An arginine in a loop of this Thermotogae acylphosphatase lies at the middle of the site, and the starting nanobody surrounds it with acidic and polar side chains.

The target sequence is MKASYKVLISGRVQGVGFRNFAYRRARKLGVCGYVRNLSDGRVEIVVSGNKSAVDSFLEDVKRGPMMARVADVEIDPVDVPDISGFIIE

The starting nanobody is QVQLQESGGGLVQAGGSLRLSCAASGSDSIFAHMDWDRQAPGKQRELVATISSDGTTFYADSVKGRFTISRDNAKNTVYLQMNSLKPEDTAVYYCNAVEAYSEYDYTEYWGQGTQVTVSS

This is the structural model for those sequences.
């Protein structure tokens, strides 16, 4: 069962290794998509894959890496084209 | 070693204003983030506001529109302008700074806190 989400993460989330954290977790869980920093200070993730793997990825993102302070996570279903791998943009 | 020193706390009437300052010493680095956290009695410490080295800010919903974070990188100092204060803003306010050496290597520093008390 496949799930795809766009995730917007607010708080102390840029400049704390968040993009590399997301990349490493995505690779370990076998999910696809991308992560990028937005100019408004948020981190944007698009994630797609097996629903159980995506759910695990979302739990990791809600915690963030050690130096992150995640204040809010906005998760919306999306239709994405097939994305190969997980990239840092 | 890096030391963070908060100042500007005190007792203020509801609707009033305070400005907190936090000066960092012991590092020539521009910190990746400088933050204000607060801890009310019996509650967990929470992030109030953060400002990155390039000036990008985030605010907790409870303080948006009332609090303004700013920093002076030349002085390694972060400020919190607190306007329209409410009794629920009563807390110890802690300064925090993150020094980043790489994508994987970070150090976090905390001040000792300054008390803010807002009476009704």
């Amino acid at each position: 069962m496949k799930a795809s989400y766009k995730v917007l993460i607010s708080g102390r989330v840029q400049g704390v290794g968040f993009r590399n954290f997301a990349y490493r977790r995505a690779r370990k869980l076998g999910v696809c998509g991308y992560v990028r920093n937005l100019s408004d200070g948020r981190v944007e993730i698009v994630v797609s894959g097996n629903k159980s793997a995506v759910d695990s990825f979302l739990e990791d993102v809600k915690r963030g890496p050690m130096m992150a302070r995640v204040a809010d996570v906005e998760i919306d279903p999306v239709d994405v084209p097939d994305i190969s791998g997980f990239i840092i943009e | 070693q890096v030391q963070l020193q908060e100042s500007g706390g005190g007792l203020v009437q509801a609707g009033g204003s305070l400005r907190l300052s936090c000066a960092a010493s012991g590092s020539d680095s521009i910190f990746a983030h400088m933050d204000w956290d607060r801890q009310a009695p019996g509650k967990q410490r929470e992030l109030v506001a953060t400002i990155s080295s390039d000036g990008t800010t985030f605010y907790a919903d409870s303080v948006k529109g009332r609090f303004t974070i700013s920093r002076d990188n030349a002085k390694n100092t972060v400020y919190l302008q607190m306007n329209s204060l409410k009794p629920e803003d009563t807390a110890v306010y802690y300064c925090n700074a993150v020094e980043a050496y790489s994508e994987y290597d970070y150090t976090e520093y905390w001040g000792q806190g300054t008390q803010v008390t807002v009476s009704s």

Numbering runs sequentially along each chain, without an antibody scheme. None of these binders has been made or tested, so structures and outcomes alike are computed.

That arginine is the target's R12. The binder forms salt bridges to it through D35 and E108, hydrogen-bonds to it through N96, and packs against it with H33, T50 and V98. Each round makes substitutions in the parent, the best binder so far.

We begin with T50N in CDR2, where the threonine rests against the target's R12. In this variant, predicted recognition of the target is poorer, and the parent stays. No reliable pose emerges; perhaps the branched threonine supports the arginine in a way the more polar asparagine cannot.

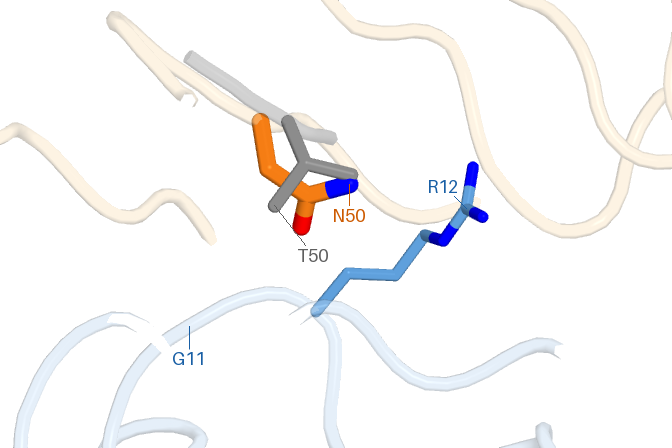
T50N beside target G11 and R12, with the old side chain gray, the new one orange and target residues blue. Each close-up shows one of several predicted models, with close polar atoms joined by dashes; the description keeps to bonds found in a majority of the models.

The next round pairs T56V in CDR2 with T107I in CDR3. T56 grazes the target's D40 and G41, while T107 has no persistent contact. With both substitutions, modelled binding improves, and this becomes the parent. V56 only brushes target Q14 and G41, I107 remains uninvolved, and binder Y104 stops packing on target R24. These contacts explain little, and neither substitution can be credited alone.

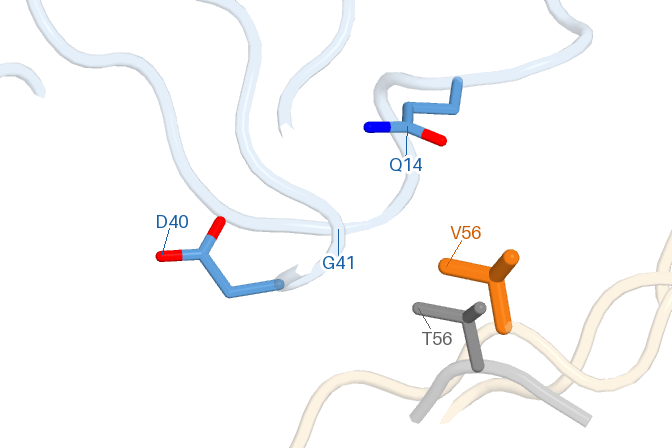
T56V with target Q14, D40 and G41.

E103F replaces a CDR3 glutamate that lies against target G17 and hydrogen-bonds to N20. When it is applied, contact with the target is predicted to strengthen, so it is carried forward. The ring spreads over the target's G15, V16, G17 and M67, although binder H33 loses its hydrogen bond to the target's Q14 backbone. Glycines leave this surface flat and accessible, which probably suits a nonpolar group better than a carboxylate.

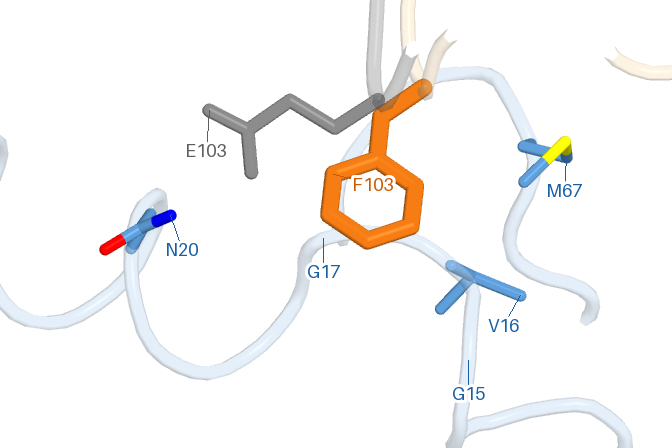
E103F with target G15, V16, G17, N20 and M67.

Next come F58L and Y106M together. F58, in CDR2, covers target S10, G11 and A71; Y106, in CDR3, now packs against target M66 and M67 and hydrogen-bonds to the M66 backbone. The modelled pair appears to impair binding severely and is dropped. There is no dependable pose, and either missing ring could be responsible.

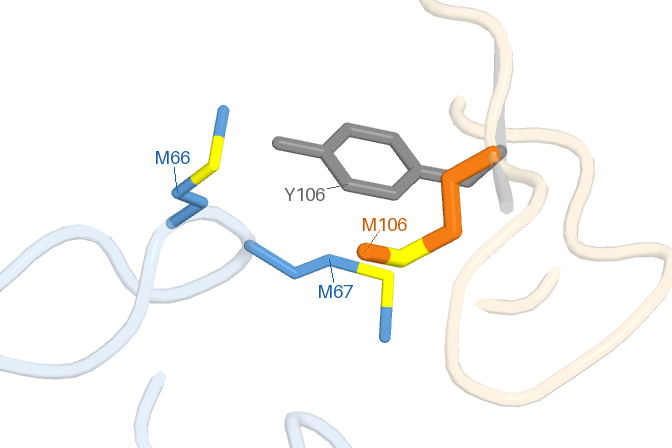
Y106M, laid onto the parent's pose, with target M66 and M67.

Y106T changes only the tyrosine lying on those target methionines. Predicted recognition in this variant is much poorer, and the parent stands. The model cannot place the binder with confidence. Threonine retains a hydroxyl but presumably lacks the reach and breadth to cover the methionines.

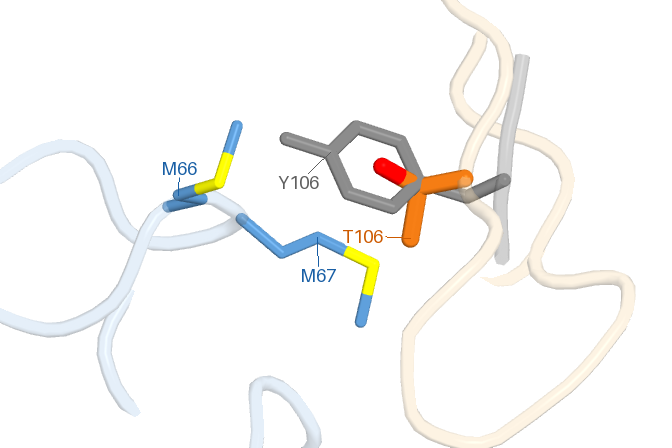
Y106T, superposed on the parent's pose, with target M66 and M67.

V98Y enlarges a CDR3 valine that sits against target M67. With it, computed binding weakens sharply, and the valine stays. No convincing complex forms, plausibly because a tyrosine overfills the space.

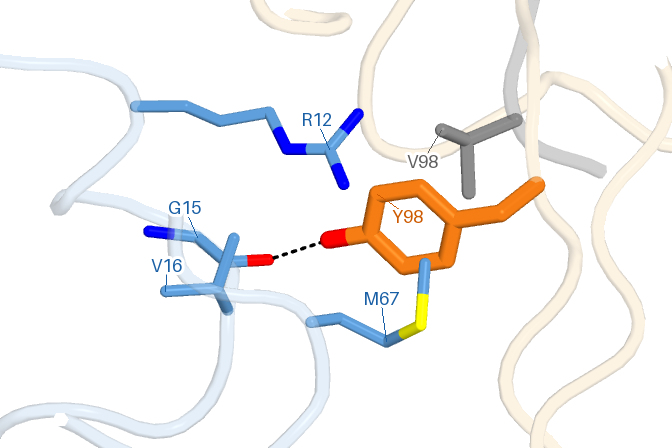
V98Y with target R12, G15, V16 and M67.

F103V removes the ring that covers target G15 to G17 and M67. When it is applied, contact with the target is expected to persist about unchanged, and the parent is retained. Valine still packs on target V16 and G17, suggesting that this is the part of the patch that matters most.

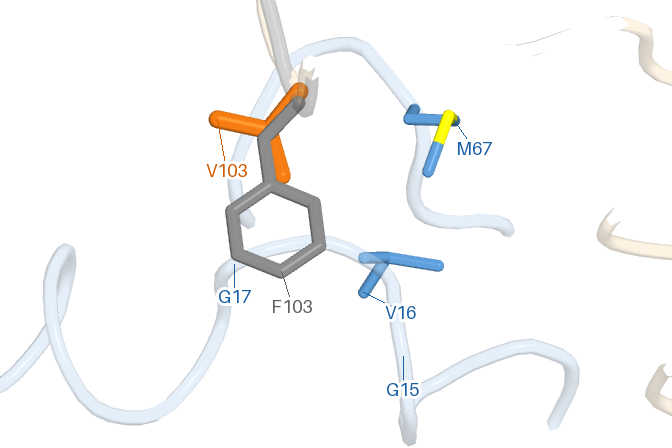
F103V with target G15, V16, G17 and M67.

V56L lengthens a side chain that just skims target Q14 and G41. In the model it appears to impair binding, so valine remains. Leucine settles against Q14, while binder F103 comes off target M67. The extra bulk may shift the binder, though the contacts offer no firm explanation.

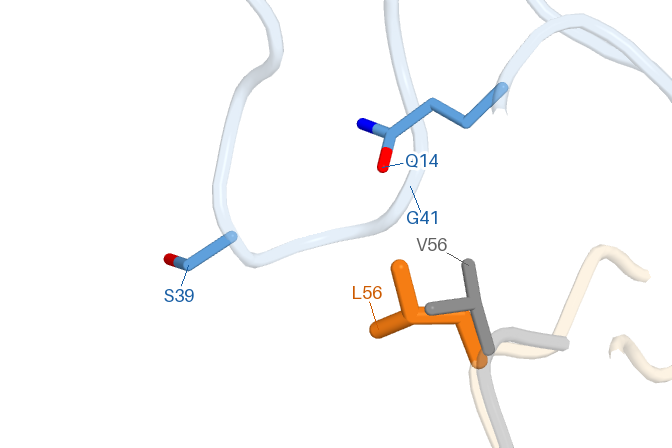
V56L with target Q14, S39 and G41.

E108D shortens the CDR3 acid paired with target R12. Predicted recognition in this variant is poorer, and it is set aside. The salt bridge survives, but binder H33 switches its backbone hydrogen bond from target G15 to Q14, binder L47 meets target G11, and F103 leaves target M67. I suspect the shorter acid reaches the arginine only by pulling the interface into a less favorable position.

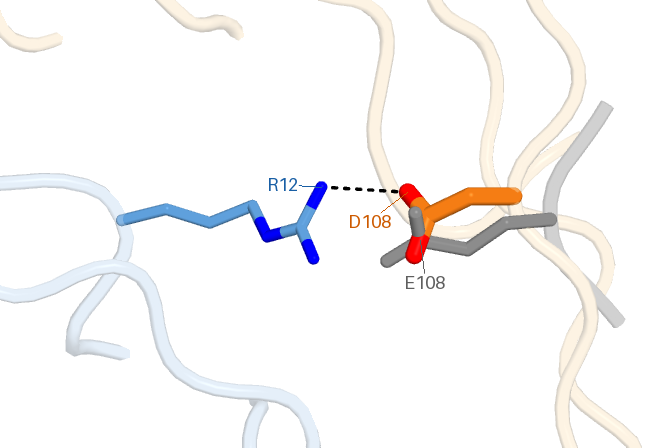
E108D with target R12.

S102E alters a CDR3 serine in glancing contact with target M67. With it, modelled binding weakens greatly, and serine is kept. No trustworthy pose results. So slight a contact hardly accounts for this; the added charge may disturb a loop that is already acidic.

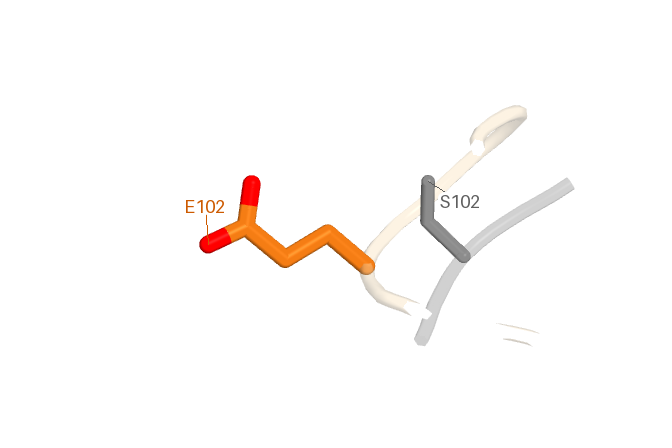
S102E, laid onto the parent's pose, with no target residue near enough to draw.

F58L now comes alone, replacing the ring over target S10, G11 and A71. When it is applied, contact with the target is predicted to weaken drastically, leaving the parent in place. The pose is again uncertain, so this substitution would have sufficed to spoil the earlier pair. Hydrophobicity without a flat face seems inadequate here.

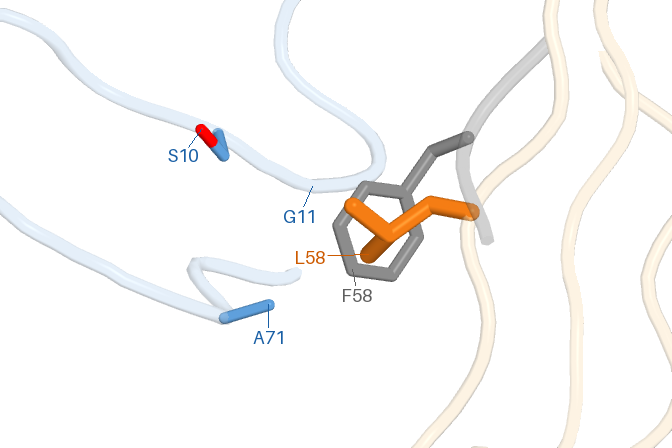
F58L with target S10, G11 and A71.

The following round combines T57N, at a CDR2 residue on the fringe of target D40, with F103S, at the ring over target G15 to G17 and M67. The modelled combination appears to impair binding heavily and is discarded. N57 still only grazes D40, S103 scarcely reaches target V16 and G17, and binder H33 trades the target's G15 backbone for that of Q14. Loss of nonpolar cover at 103 is the likelier cause, though it is not isolated.

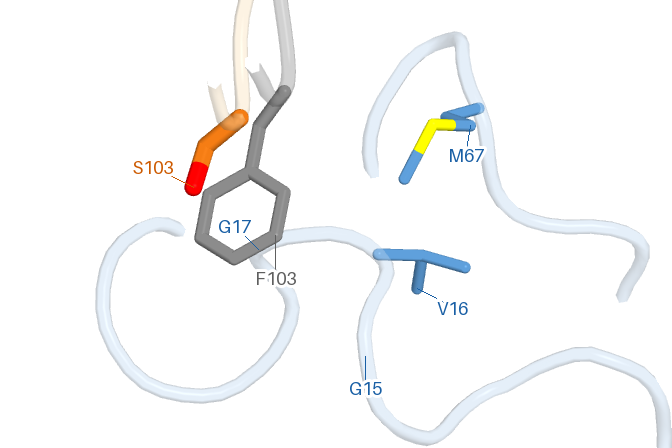
F103S with target G15, V16, G17 and M67.

H33W and D35H both fall in CDR1. H33 packs on target R12 and V16 and hydrogen-bonds to the G15 backbone, while D35 forms salt bridges with target R12 and R69. In the double variant, predicted recognition is far poorer, and neither is kept. No credible pose is found. Crowding by tryptophan, or the loss of an acid between two arginines, could each explain that.

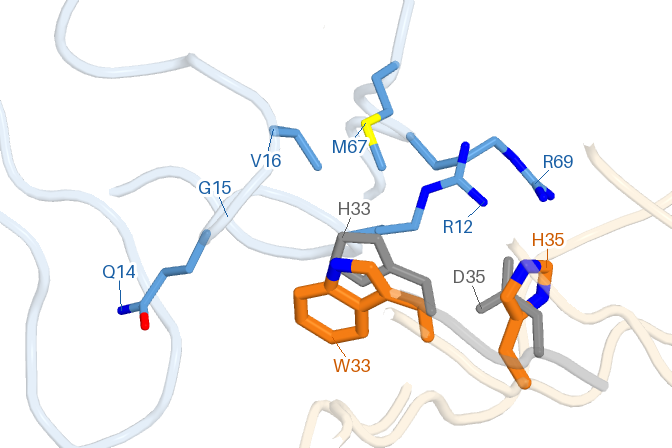
H33W and D35H with target R12, Q14, G15, V16, M67 and R69.

F103Y adds a hydroxyl to the ring on target G15 to G17 and M67. With it, computed binding holds steady, and the parent keeps its phenylalanine. Tyrosine covers the same residues, so the hydroxyl apparently adds little.

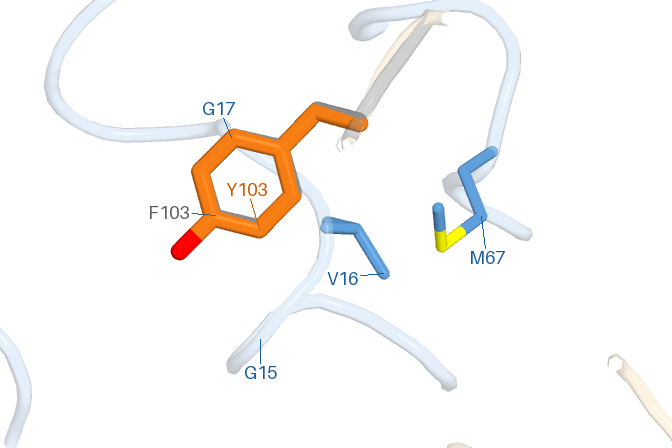
F103Y with target G15, V16, G17 and M67.

F58T puts a small polar residue in place of the ring on target S10, G11 and A71. When it is applied, contact with the target is expected to weaken markedly, so the parent stays. Threonine reaches only G11; binder L47 also meets G11, and F103 loses target M67. The uncovered strand residues S10 and A71 probably account for much of the cost.

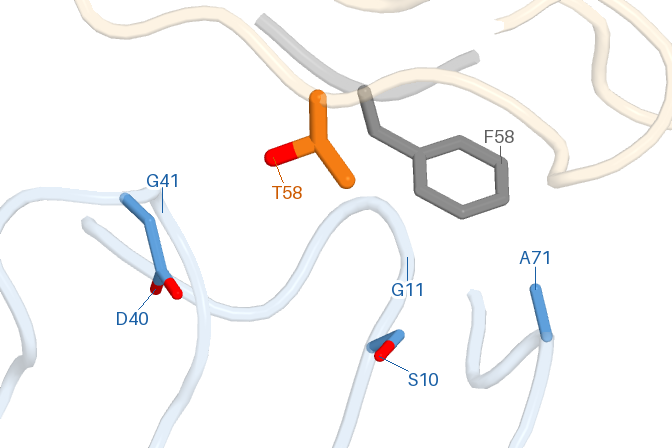
F58T with target S10, G11, D40, G41 and A71.

V56M and Y106I change the valine skimming target Q14 and G41 and the tyrosine on target M66 and M67. As modelled, they appear to impair binding badly, and both are dropped. No pose is well defined. Both positions have suffered from single substitutions, so the blame cannot be divided.

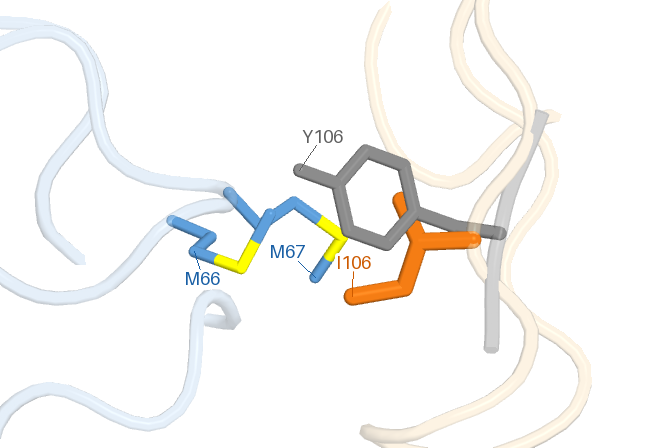
Y106I, placed on the parent's pose, with target M66 and M67.

F58T returns alongside N96W, replacing both the ring over target S10, G11 and A71 and the CDR3 asparagine that hydrogen-bonds to target R12. Predicted recognition in this variant is far poorer, and the parent is unchanged. The binder finds no settled placement. Tryptophan may crowd the arginine, but F58T is already very costly alone.

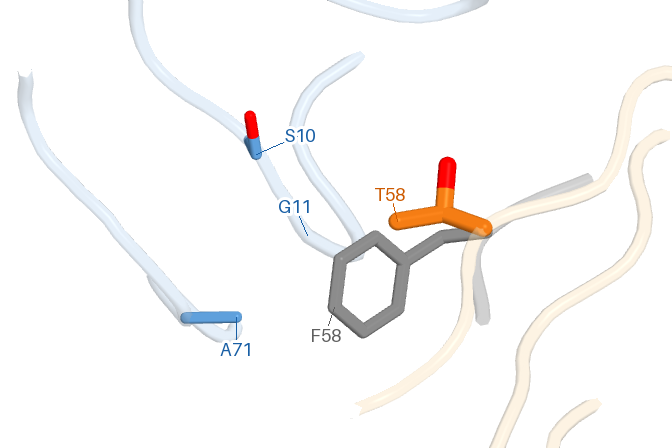
F58T with target S10, G11 and A71.

F58W enlarges the ring on target S10, G11 and A71. With it, modelled binding improves, and it enters the parent. The indole keeps those contacts and extends to target G41, while in the binder's framework L47 gains target G11 and W110 gains target R69. A broad, flat face seems to match this surface of small residues, consistent with the losses for leucine and threonine.

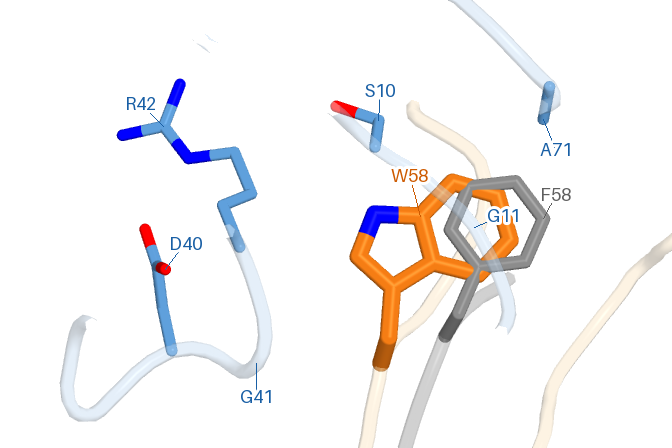
F58W with target S10, G11, D40, G41, R42 and A71.

D35G and Y106G remove the acid bridging target R12 and R69 and the tyrosine on target M66 and M67. When they are applied, contact with the target is predicted to weaken profoundly, and they are not adopted. G35 makes no lasting contact, and G106 hardly meets the methionines. Binder H33 slips from target G15 and V16 to the Q14 backbone, while V98 picks up target R12 and F103 picks up target N20. These shifts presumably cannot replace the lost charge pairing and packing, whose separate costs are unresolved.

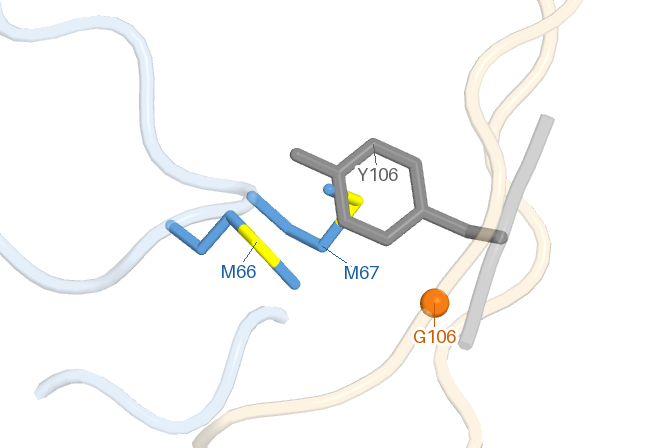
Y106G with target M66 and M67.

The best design overall carries T56V, F58W, E103F and T107I. Its interface is modelled with confidence, and it is predicted to bind far better than the starting nanobody.

Its sequence is QVQLQESGGGLVQAGGSLRLSCAASGSDSIFAHMDWDRQAPGKQRELVATISSDGVTWYADSVKGRFTISRDNAKNTVYLQMNSLKPEDTAVYYCNAVEAYSFYDYIEYWGQGTQVTVSS

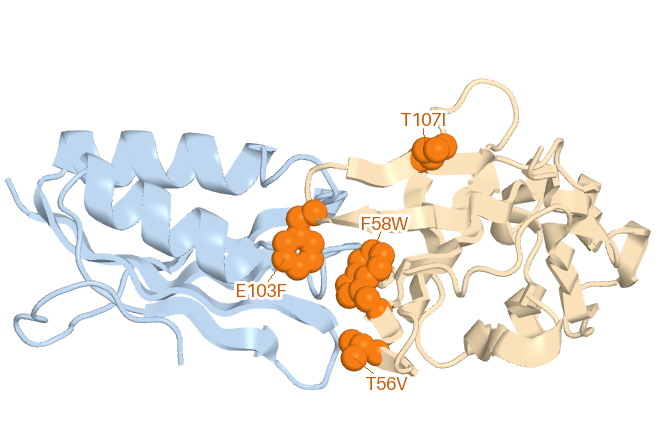
The final complex, with the target pale blue, the binder pale orange and side chains that differ from the start as orange spheres.

For this target, the predictions favor a charged center bordered by nonpolar cover. Target R12 and R69 are met by the binder's acids D35, D37 and E108, with glutamate preferred to aspartate at 108, and H33, T50 and N96 complete the setting around R12. Binder position 58 wants a broad aromatic over target S10, G11, G41 and A71, tryptophan being the best tried. Position 103 wants nonpolar contact with target V16 and G17, which phenylalanine, tyrosine and valine supply about equally well. Against the target's methionines, the models favor keeping tyrosine at 106 and a compact valine at 98. They argue against shrinking the rings at 58 and 106, adding bulk at 56 or 98, placing asparagine at 50 or glutamate at 102, and, less certainly, giving up the acid at 35.